# Mutating a nanobody against human SPTBN5

The starting design is a 122-residue nanobody that the model cannot place with confidence on its target, a sequence from human spectrin beta chain, non-erythrocytic 5 (SPTBN5). Every structure and binding outcome here is computed, and none is measured.

Target: TPTMEGSLEFKQHLLPGGRQPSSSSWDSCRGNLQGSSLSLFLDERMAAEKVASIALLDLTGARCERLRGRHGRKHTFSLRLTSGAEILFAAPSEEQAESWWRALGSTAA

Starting nanobody: EVQVVESGGGLVQPGGSLRLSCAASGFTFSNYDYAMGWYRQAPGNQHERVAIITSGGSTNYPDSVKGRFTISRDNAKNTGYLQMNSLKSEDTAVYYCATRVDYTFSGILDYWGQGTQVTVSS

Predicted complex (target, then binder):
């Protein structure tokens, strides 16, 4: 069973190497945290069947930070990977953002 | 250096059709776990995803375009497509092709084109 799962929006903030993308936007997904990996799926059905993920993120050495409603969303946190990539996430509520932040922080350590 | 370039936009009357193309270079669709999507942005609005297709062929559309838009791909041409039928004035927007490629589990690689204008007006 996964350590945590739920609906998220995400946005690529920095590319690997820490480079700024020329364009990016928020998109919807279903997140699934299992072990040190965070999988992002198109929707709930695909997450449950574990098919057609749109991203699989290795959290080893990653850093997770709570944000206070930045980049056009309210309940946000960021995930900085060892590659230098940084992805912003927004949860449906502050409570869920806190839960994600705690779960990701304990996994990344 | 992954790049995507959109084409096929233009002016069309309500009820008409357009087919947009997304030419990709710098990678081969068949060799990676990826998703390709079409997004649109009208003045004053945020980007809206209107279609997405995964490497496994699964597709998803919002209700606003379901039944009217179809995403597809041609791996031999390294090109994705958006067939837009029964166009309405509210479909007027700049349309962007975007791909997401995860080469090494080191992060999401997110590539967007510069956009192609679609205008639906009588």
């Amino acid at each position: 069973t996964p350590t945590m799962e739920g609906s998220l929006e995400f946005k690529q903030h920095l590319l690997p190497g820490g480079r700024q993308p020329s364009s990016s936007s928020w998109d919807s997904c279903r997140g699934n945290l299992q072990g040190s990996s965070l999988s992002l799926f198109l929707d709930e059905r695909m997450a449950a069947e574990k098919v057609a993920s749109i991203a699989l993120l290795d959290l080893t050495g990653a850093r997770c930070e709570r944000l206070r409603g930045r980049h056009g969303r309210k309940h946000t946190f960021s995930l900085r990977l060892t590659s230098g990539a940084e992805i912003l996430f927004a949860a449906p509520s502050e409570e869920q953002a806190e839960s994600w932040w705690r779960a990701l922080g304990s996994t990344a350590a | 250096e992954v790049q995507v370039v959109e084409s096929g936009g233009g002016l069309v009357q309500p009820g008409g059709s357009l087919r947009l193309s997304c030419a990709a270079s710098g990678f081969t669709f068949s060799n990676y776990d990826y998703a390709m999507g079409w997004y649109r942005q009208a003045p004053g609005n945020q980007h809206e995803r209107v279609a997405i297709i995964t490497s496994g062929g699964s597709t998803n559309y919002p209700d606003s375009v379901k039944g009217r838009f179809t995403i597809s791909r041609d791996n031999a041409k390294n090109t994705g497509y958006l067939q837009m039928n029964s166009l309405k004035s509210e479909d007027t927007a700049v349309y962007y092709c975007a791909t997401r490629v995860d080469y090494t589990f080191s992060g999401i690689l997110d590539y967007w084109g510069q956009g192609t204008q679609v205008t639906v007006s009588s």

Residues are numbered sequentially along each chain, not by an antibody scheme. All mutations are in the nanobody, whose binding loops are CDR1, CDR2 and CDR3.

## Mutant 1: V101Y, L109W

Aromatic rings replace V101 and L109 in CDR3, whose partners are unknown without a reliable pose. By the model, the mutant is just as unlikely to bind as the start, which remains the running best. The larger side chains bring no settled placement.

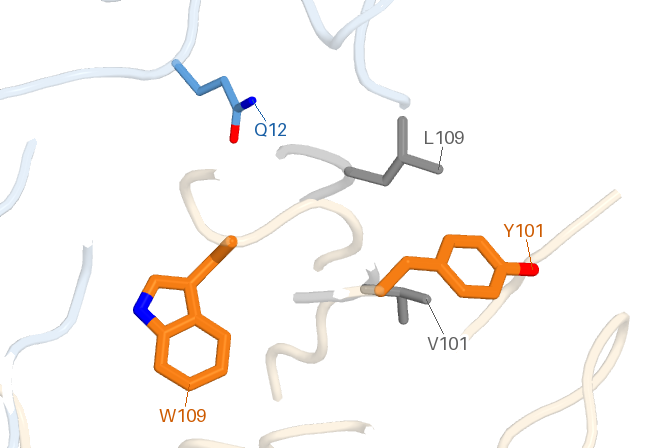
L109W and V101Y near target Q12, with the old binder laid onto the new pose, old side chains gray, new ones orange and target residues blue. Dashes in these pictures mark polar contacts in a single prediction; the description keeps to bonds found in a majority of the models.

## Mutant 2: S106A, L109W

L109W now accompanies removal of the S106 hydroxyl in CDR3, and neither old residue has assignable contacts. Predicted binding stays equally unlikely, so the start is retained. The pose is still unresolved.

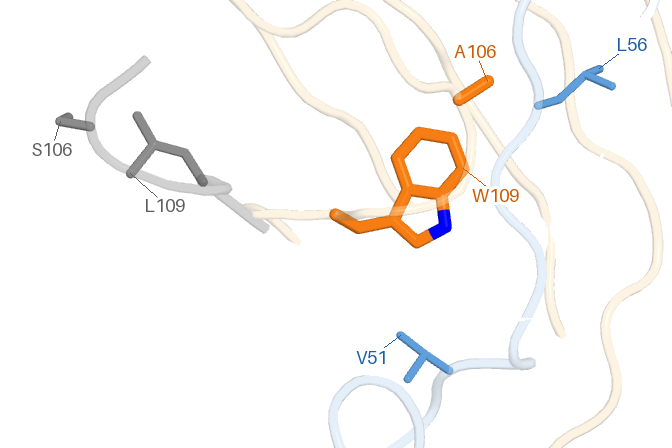
S106A and L109W near target V51 and L56, with the old binder overlaid on the new pose.

## Mutant 3: S106P, L109W

The same unplaced pair becomes proline, which restricts the backbone, and tryptophan. The model finds binding no more likely, and the start stays in place. Any stiffening of the loop is not enough to define a pose.

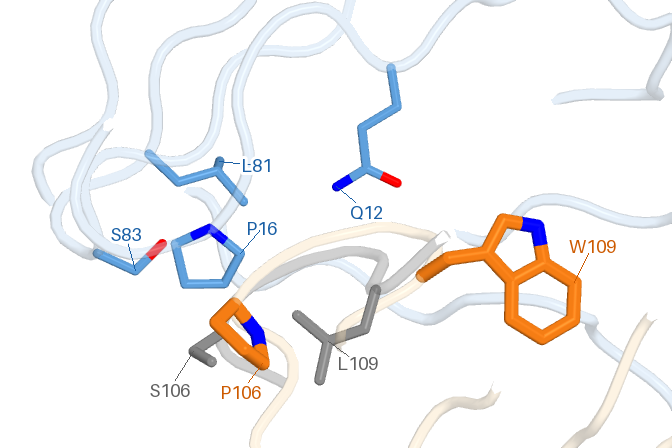
S106P and L109W with target Q12, P16, L81 and S83.

## Mutant 4: D33G, T54V, S58Y, L109W

D33G in CDR1 and T54V and S58Y in CDR2 join L109W, all at positions without known partners. This mutant is far more likely to bind, by the model, and becomes the running best.

A pose emerges. Binder V54 rests against target A52 and I54, while Y58 lies across target R45, M46, V51 and A52. W109 also meets target I54 and makes a backbone hydrogen bond to target Q12. G33 has no consistent partner. Added nonpolar surface plausibly suits the patch around target I54, but no single mutation can be credited, and L109W is insufficient in the earlier pairings.

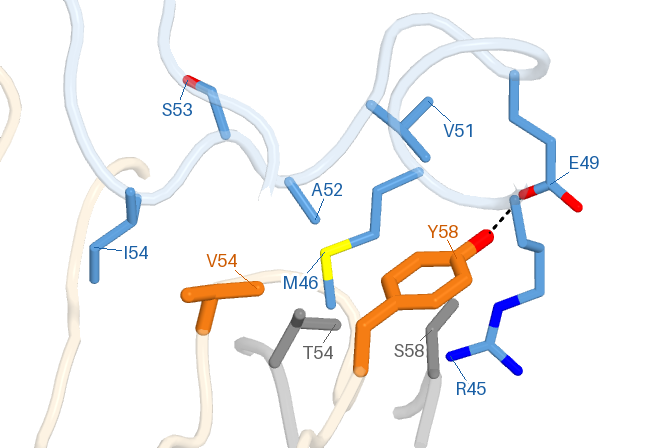
S58Y and T54V beside target R45, M46, E49 and V51 through I54.

## Mutant 5: A35G, I52F

A35 in CDR1, which grazes target I54, loses its methyl group. I52 in CDR2, which sits against target L42 and I54, becomes aromatic. The predicted chance of binding hardly moves, and mutant 4 remains the running best.

F52 keeps the same partners, and G35 has no steady ones. Binder H47 gains contacts with target S24 and S25, but others disappear, including binder V54 with target I54. These shifts may offset each other.

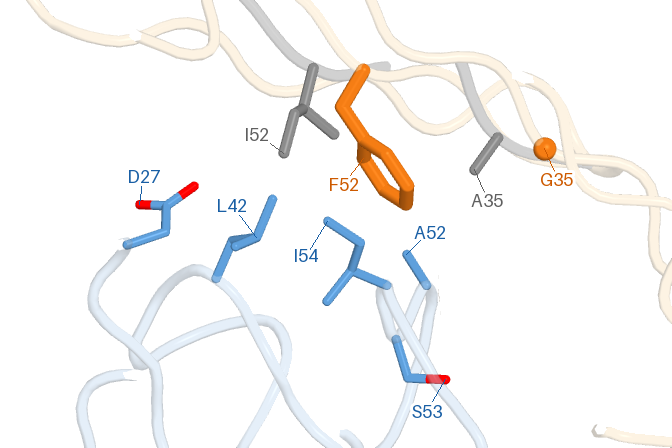
I52F and A35G with target D27, L42, A52, S53 and I54.

## Mutant 6: Y58I

Isoleucine replaces the CDR2 tyrosine spanning target R45, M46, V51 and A52. By the model, binding is about as likely as before, and the mutation is not kept.

I58 reaches only target A52. Among other gains and losses, binder N60 picks up target M46 and binder R49 picks up target L42. The ring appears dispensable here, perhaps because neighbours compensate.

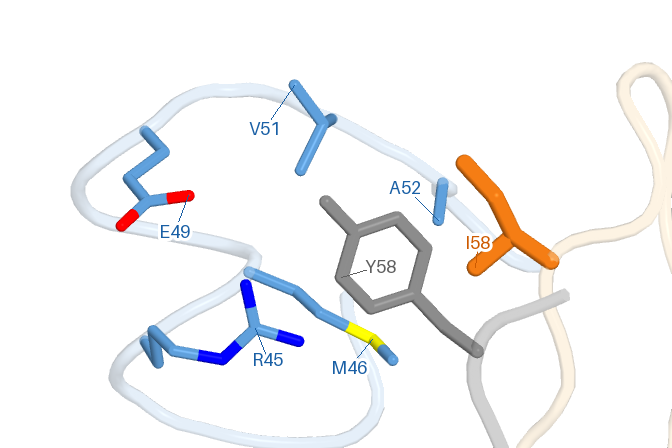
Y58I with target R45, M46, E49, V51 and A52.

## Mutant 7: A35S, M36V, G107A

In CDR1, A35 grazes target I54 and M36 has no regular partner. G107 in CDR3 only brushes target Q12, A55, L57, L81 and A85. Changing them to serine, valine and alanine makes binding more likely, by the model, giving a new running best.

A107 nestles against target P16, while S35 and V36 make no lasting contact. Binder F105 trades packing against target D58 for a hydrogen bond between their backbones. Alanine may help by adding a methyl group and limiting loop flexibility, though indirect CDR1 effects cannot be excluded.

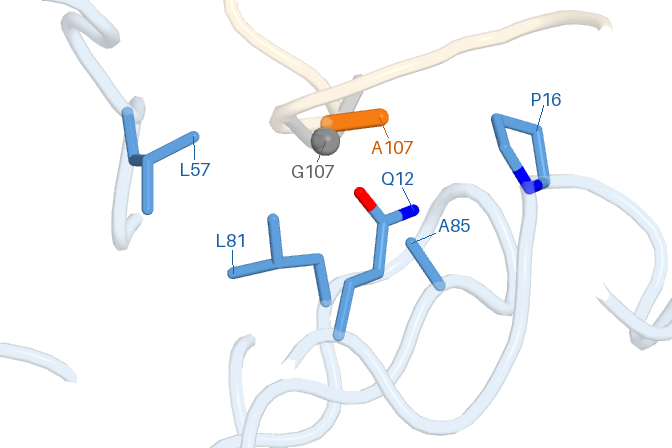
G107A with target Q12, P16, L57, L81 and A85.

## Mutant 8: R100F

Phenylalanine replaces R100 in CDR3, which hydrogen-bonds to the backbone of target I54. The model judges this mutant far less likely to bind, so mutant 7 stands.

The nanobody can no longer be placed reliably. A phenyl ring cannot donate arginine's hydrogen bond, which suggests that this bond anchors the loop, although the ring might also fit poorly.

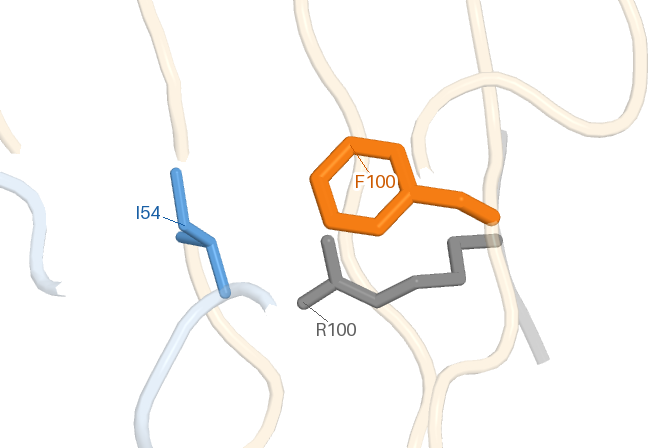
R100F near target I54, with the old binder overlaid on the new pose.

## Mutant 9: Y34M, F105Y

Y34 in CDR1, with no stable target contact, becomes methionine. F105 in CDR3, which leans on target L56 and bonds to the backbone of target D58, gains a hydroxyl. The modelled likelihood of binding is essentially unchanged, and neither mutation is carried forward.

Y105 preserves both interactions and adds target L57, while binder T59 gains a backbone hydrogen bond to target R45. The extra contacts yield no evident benefit.

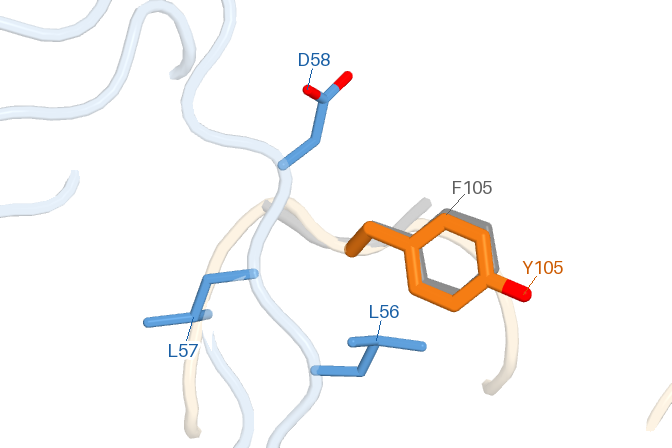
F105Y beside target L56, L57 and D58.

## Mutant 10: S55T

S55 in CDR2, which has no persistent target partner, gains a methyl group. Binding is neither clearly more nor less likely, by the model, and mutant 7 stays. T55 is similarly unengaged, which probably explains the indifference.

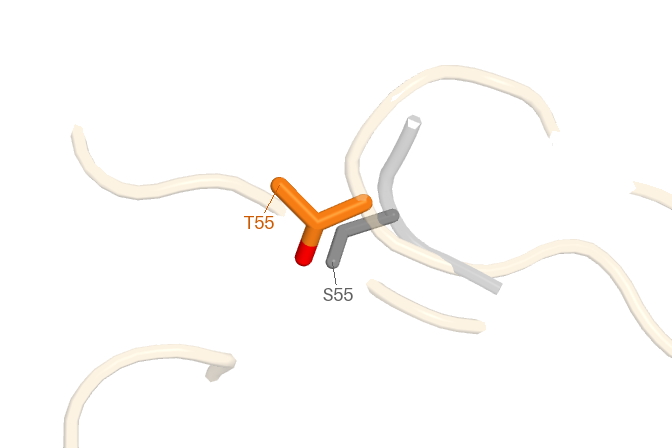
S55T, with no target residue close enough to draw.

## Mutant 11: F105Y

F105, with its contact to target L56 and backbone bond to target D58, now changes alone. The mutant comes out about as likely to bind as the running best in the model, and is set aside.

Y105 retains those interactions and also rests against target D58, while binder Y58 gains a hydrogen bond to target D43. The shared ring and backbone seem to matter more than the hydroxyl.

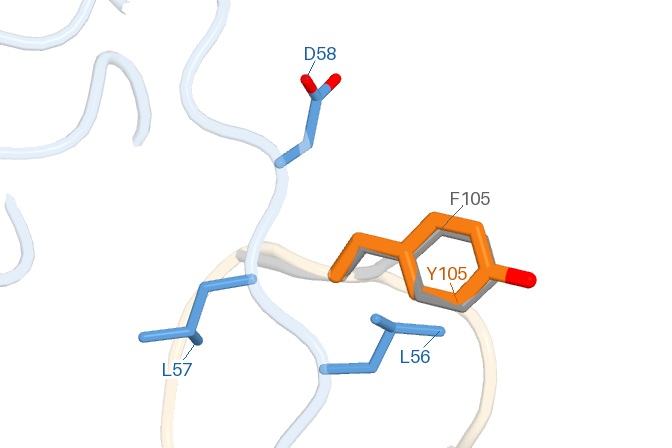
F105Y with target L56, L57 and D58.

## Mutant 12: T28S, I52T, F105Y

T28 in CDR1 has no steady partner, I52 touches target L42 and I54, and F105 engages target L56 and D58. With serine, threonine and tyrosine in their places, the nanobody is slightly more likely to bind, by the model, and becomes the running best.

S28 remains unengaged, T52 keeps only target I54, and Y105 lies along target L56, L57 and D58 with its backbone bond intact. Binder V54 regains target I54, while binder I108 loses target L40 and I54. Since F105Y alone is neutral, the small gain probably involves the other mutations or the combination, perhaps through repacking around target I54.

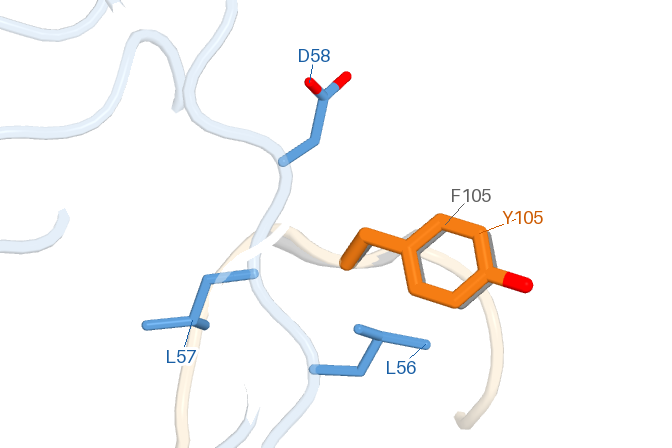
F105Y alongside target L56, L57 and D58.

## Mutant 13: Y105N, S106Y, D110W

In CDR3, Y105 gives up the ring lying along target L56 to D58. S106 and D110, which make backbone hydrogen bonds to target S83 and R19 respectively, become bulky aromatics. Predicted binding becomes far less likely, and mutant 12 is retained.

No dependable pose survives. Lost ring packing, crowding or removal of a negative charge near target R19 could each contribute, and this mutant cannot separate them.

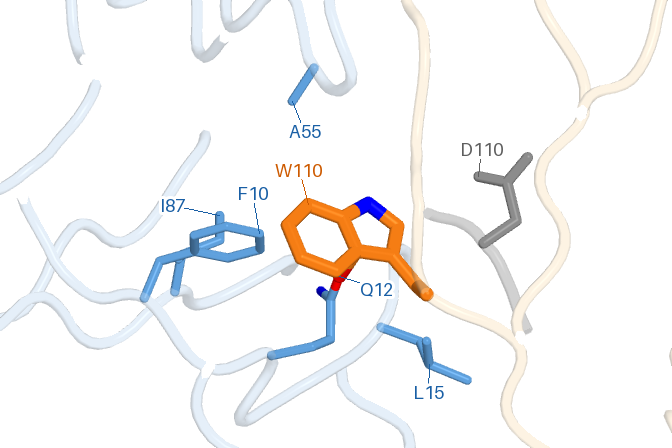
D110W near target F10, Q12, L15, A55 and I87, with the old binder overlaid on the new pose.

## Mutant 14: Y111E

Glutamate replaces Y111 in CDR3, which rests against target R19. The model sees about the same chance of binding, so the running best is unchanged.

E111 forms a salt bridge with target R19, and binder Y58 gains contact with target V51. Charge pairing appears to substitute for aromatic packing without surpassing it.

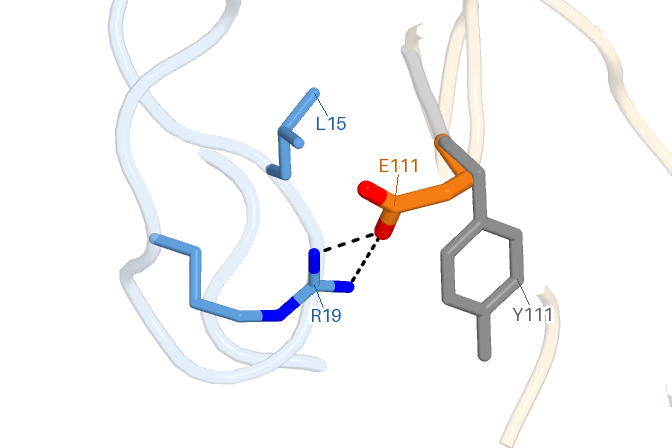
Y111E with target L15 and R19.

## The resulting design

Mutant 12 is the best overall, with a confident predicted interface, and is far more likely to bind than the start, by the model. It carries T28S, D33G, A35S, M36V, I52T, T54V, S58Y, F105Y, G107A and L109W.

Final nanobody: EVQVVESGGGLVQPGGSLRLSCAASGFSFSNYGYSVGWYRQAPGNQHERVATIVSGGYTNYPDSVKGRFTISRDNAKNTGYLQMNSLKSEDTAVYYCATRVDYTYSAIWDYWGQGTQVTVSS

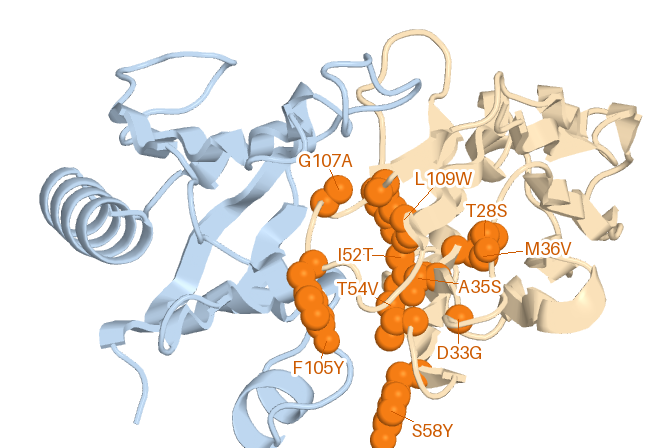
The whole final complex, with the target pale blue, the binder pale orange and side chains that differ from the start as orange spheres.

## What this target wants

The predictions favor a CDR3 that combines hydrogen bonds with nonpolar packing. That means arginine at 100 for the target I54 backbone, phenylalanine or tyrosine at 105 against target L56, and probably alanine at 107 beside target P16. Hydrophobic I108 meets target F10, A55 and I87, W109 covers target I54, and both make backbone bonds to target Q12. Position 111 accepts tyrosine or glutamate opposite target R19.

In CDR2, they favor nonpolar contact with target A52 and I54, as binder V54 provides. There is latitude here: position 52 accommodates isoleucine, phenylalanine or threonine, and 58 takes tyrosine or isoleucine. The framework also contributes, though no mutation tests it: binder R49 pairs with target D27, while binder H47, Y96 and W112 gather around target S23.

The predictions argue against replacing R100 with phenylalanine, and against removing the ring at 105 while adding aromatic bulk at 106 and 110. Extra contacts alone do not reliably make predicted binding more likely.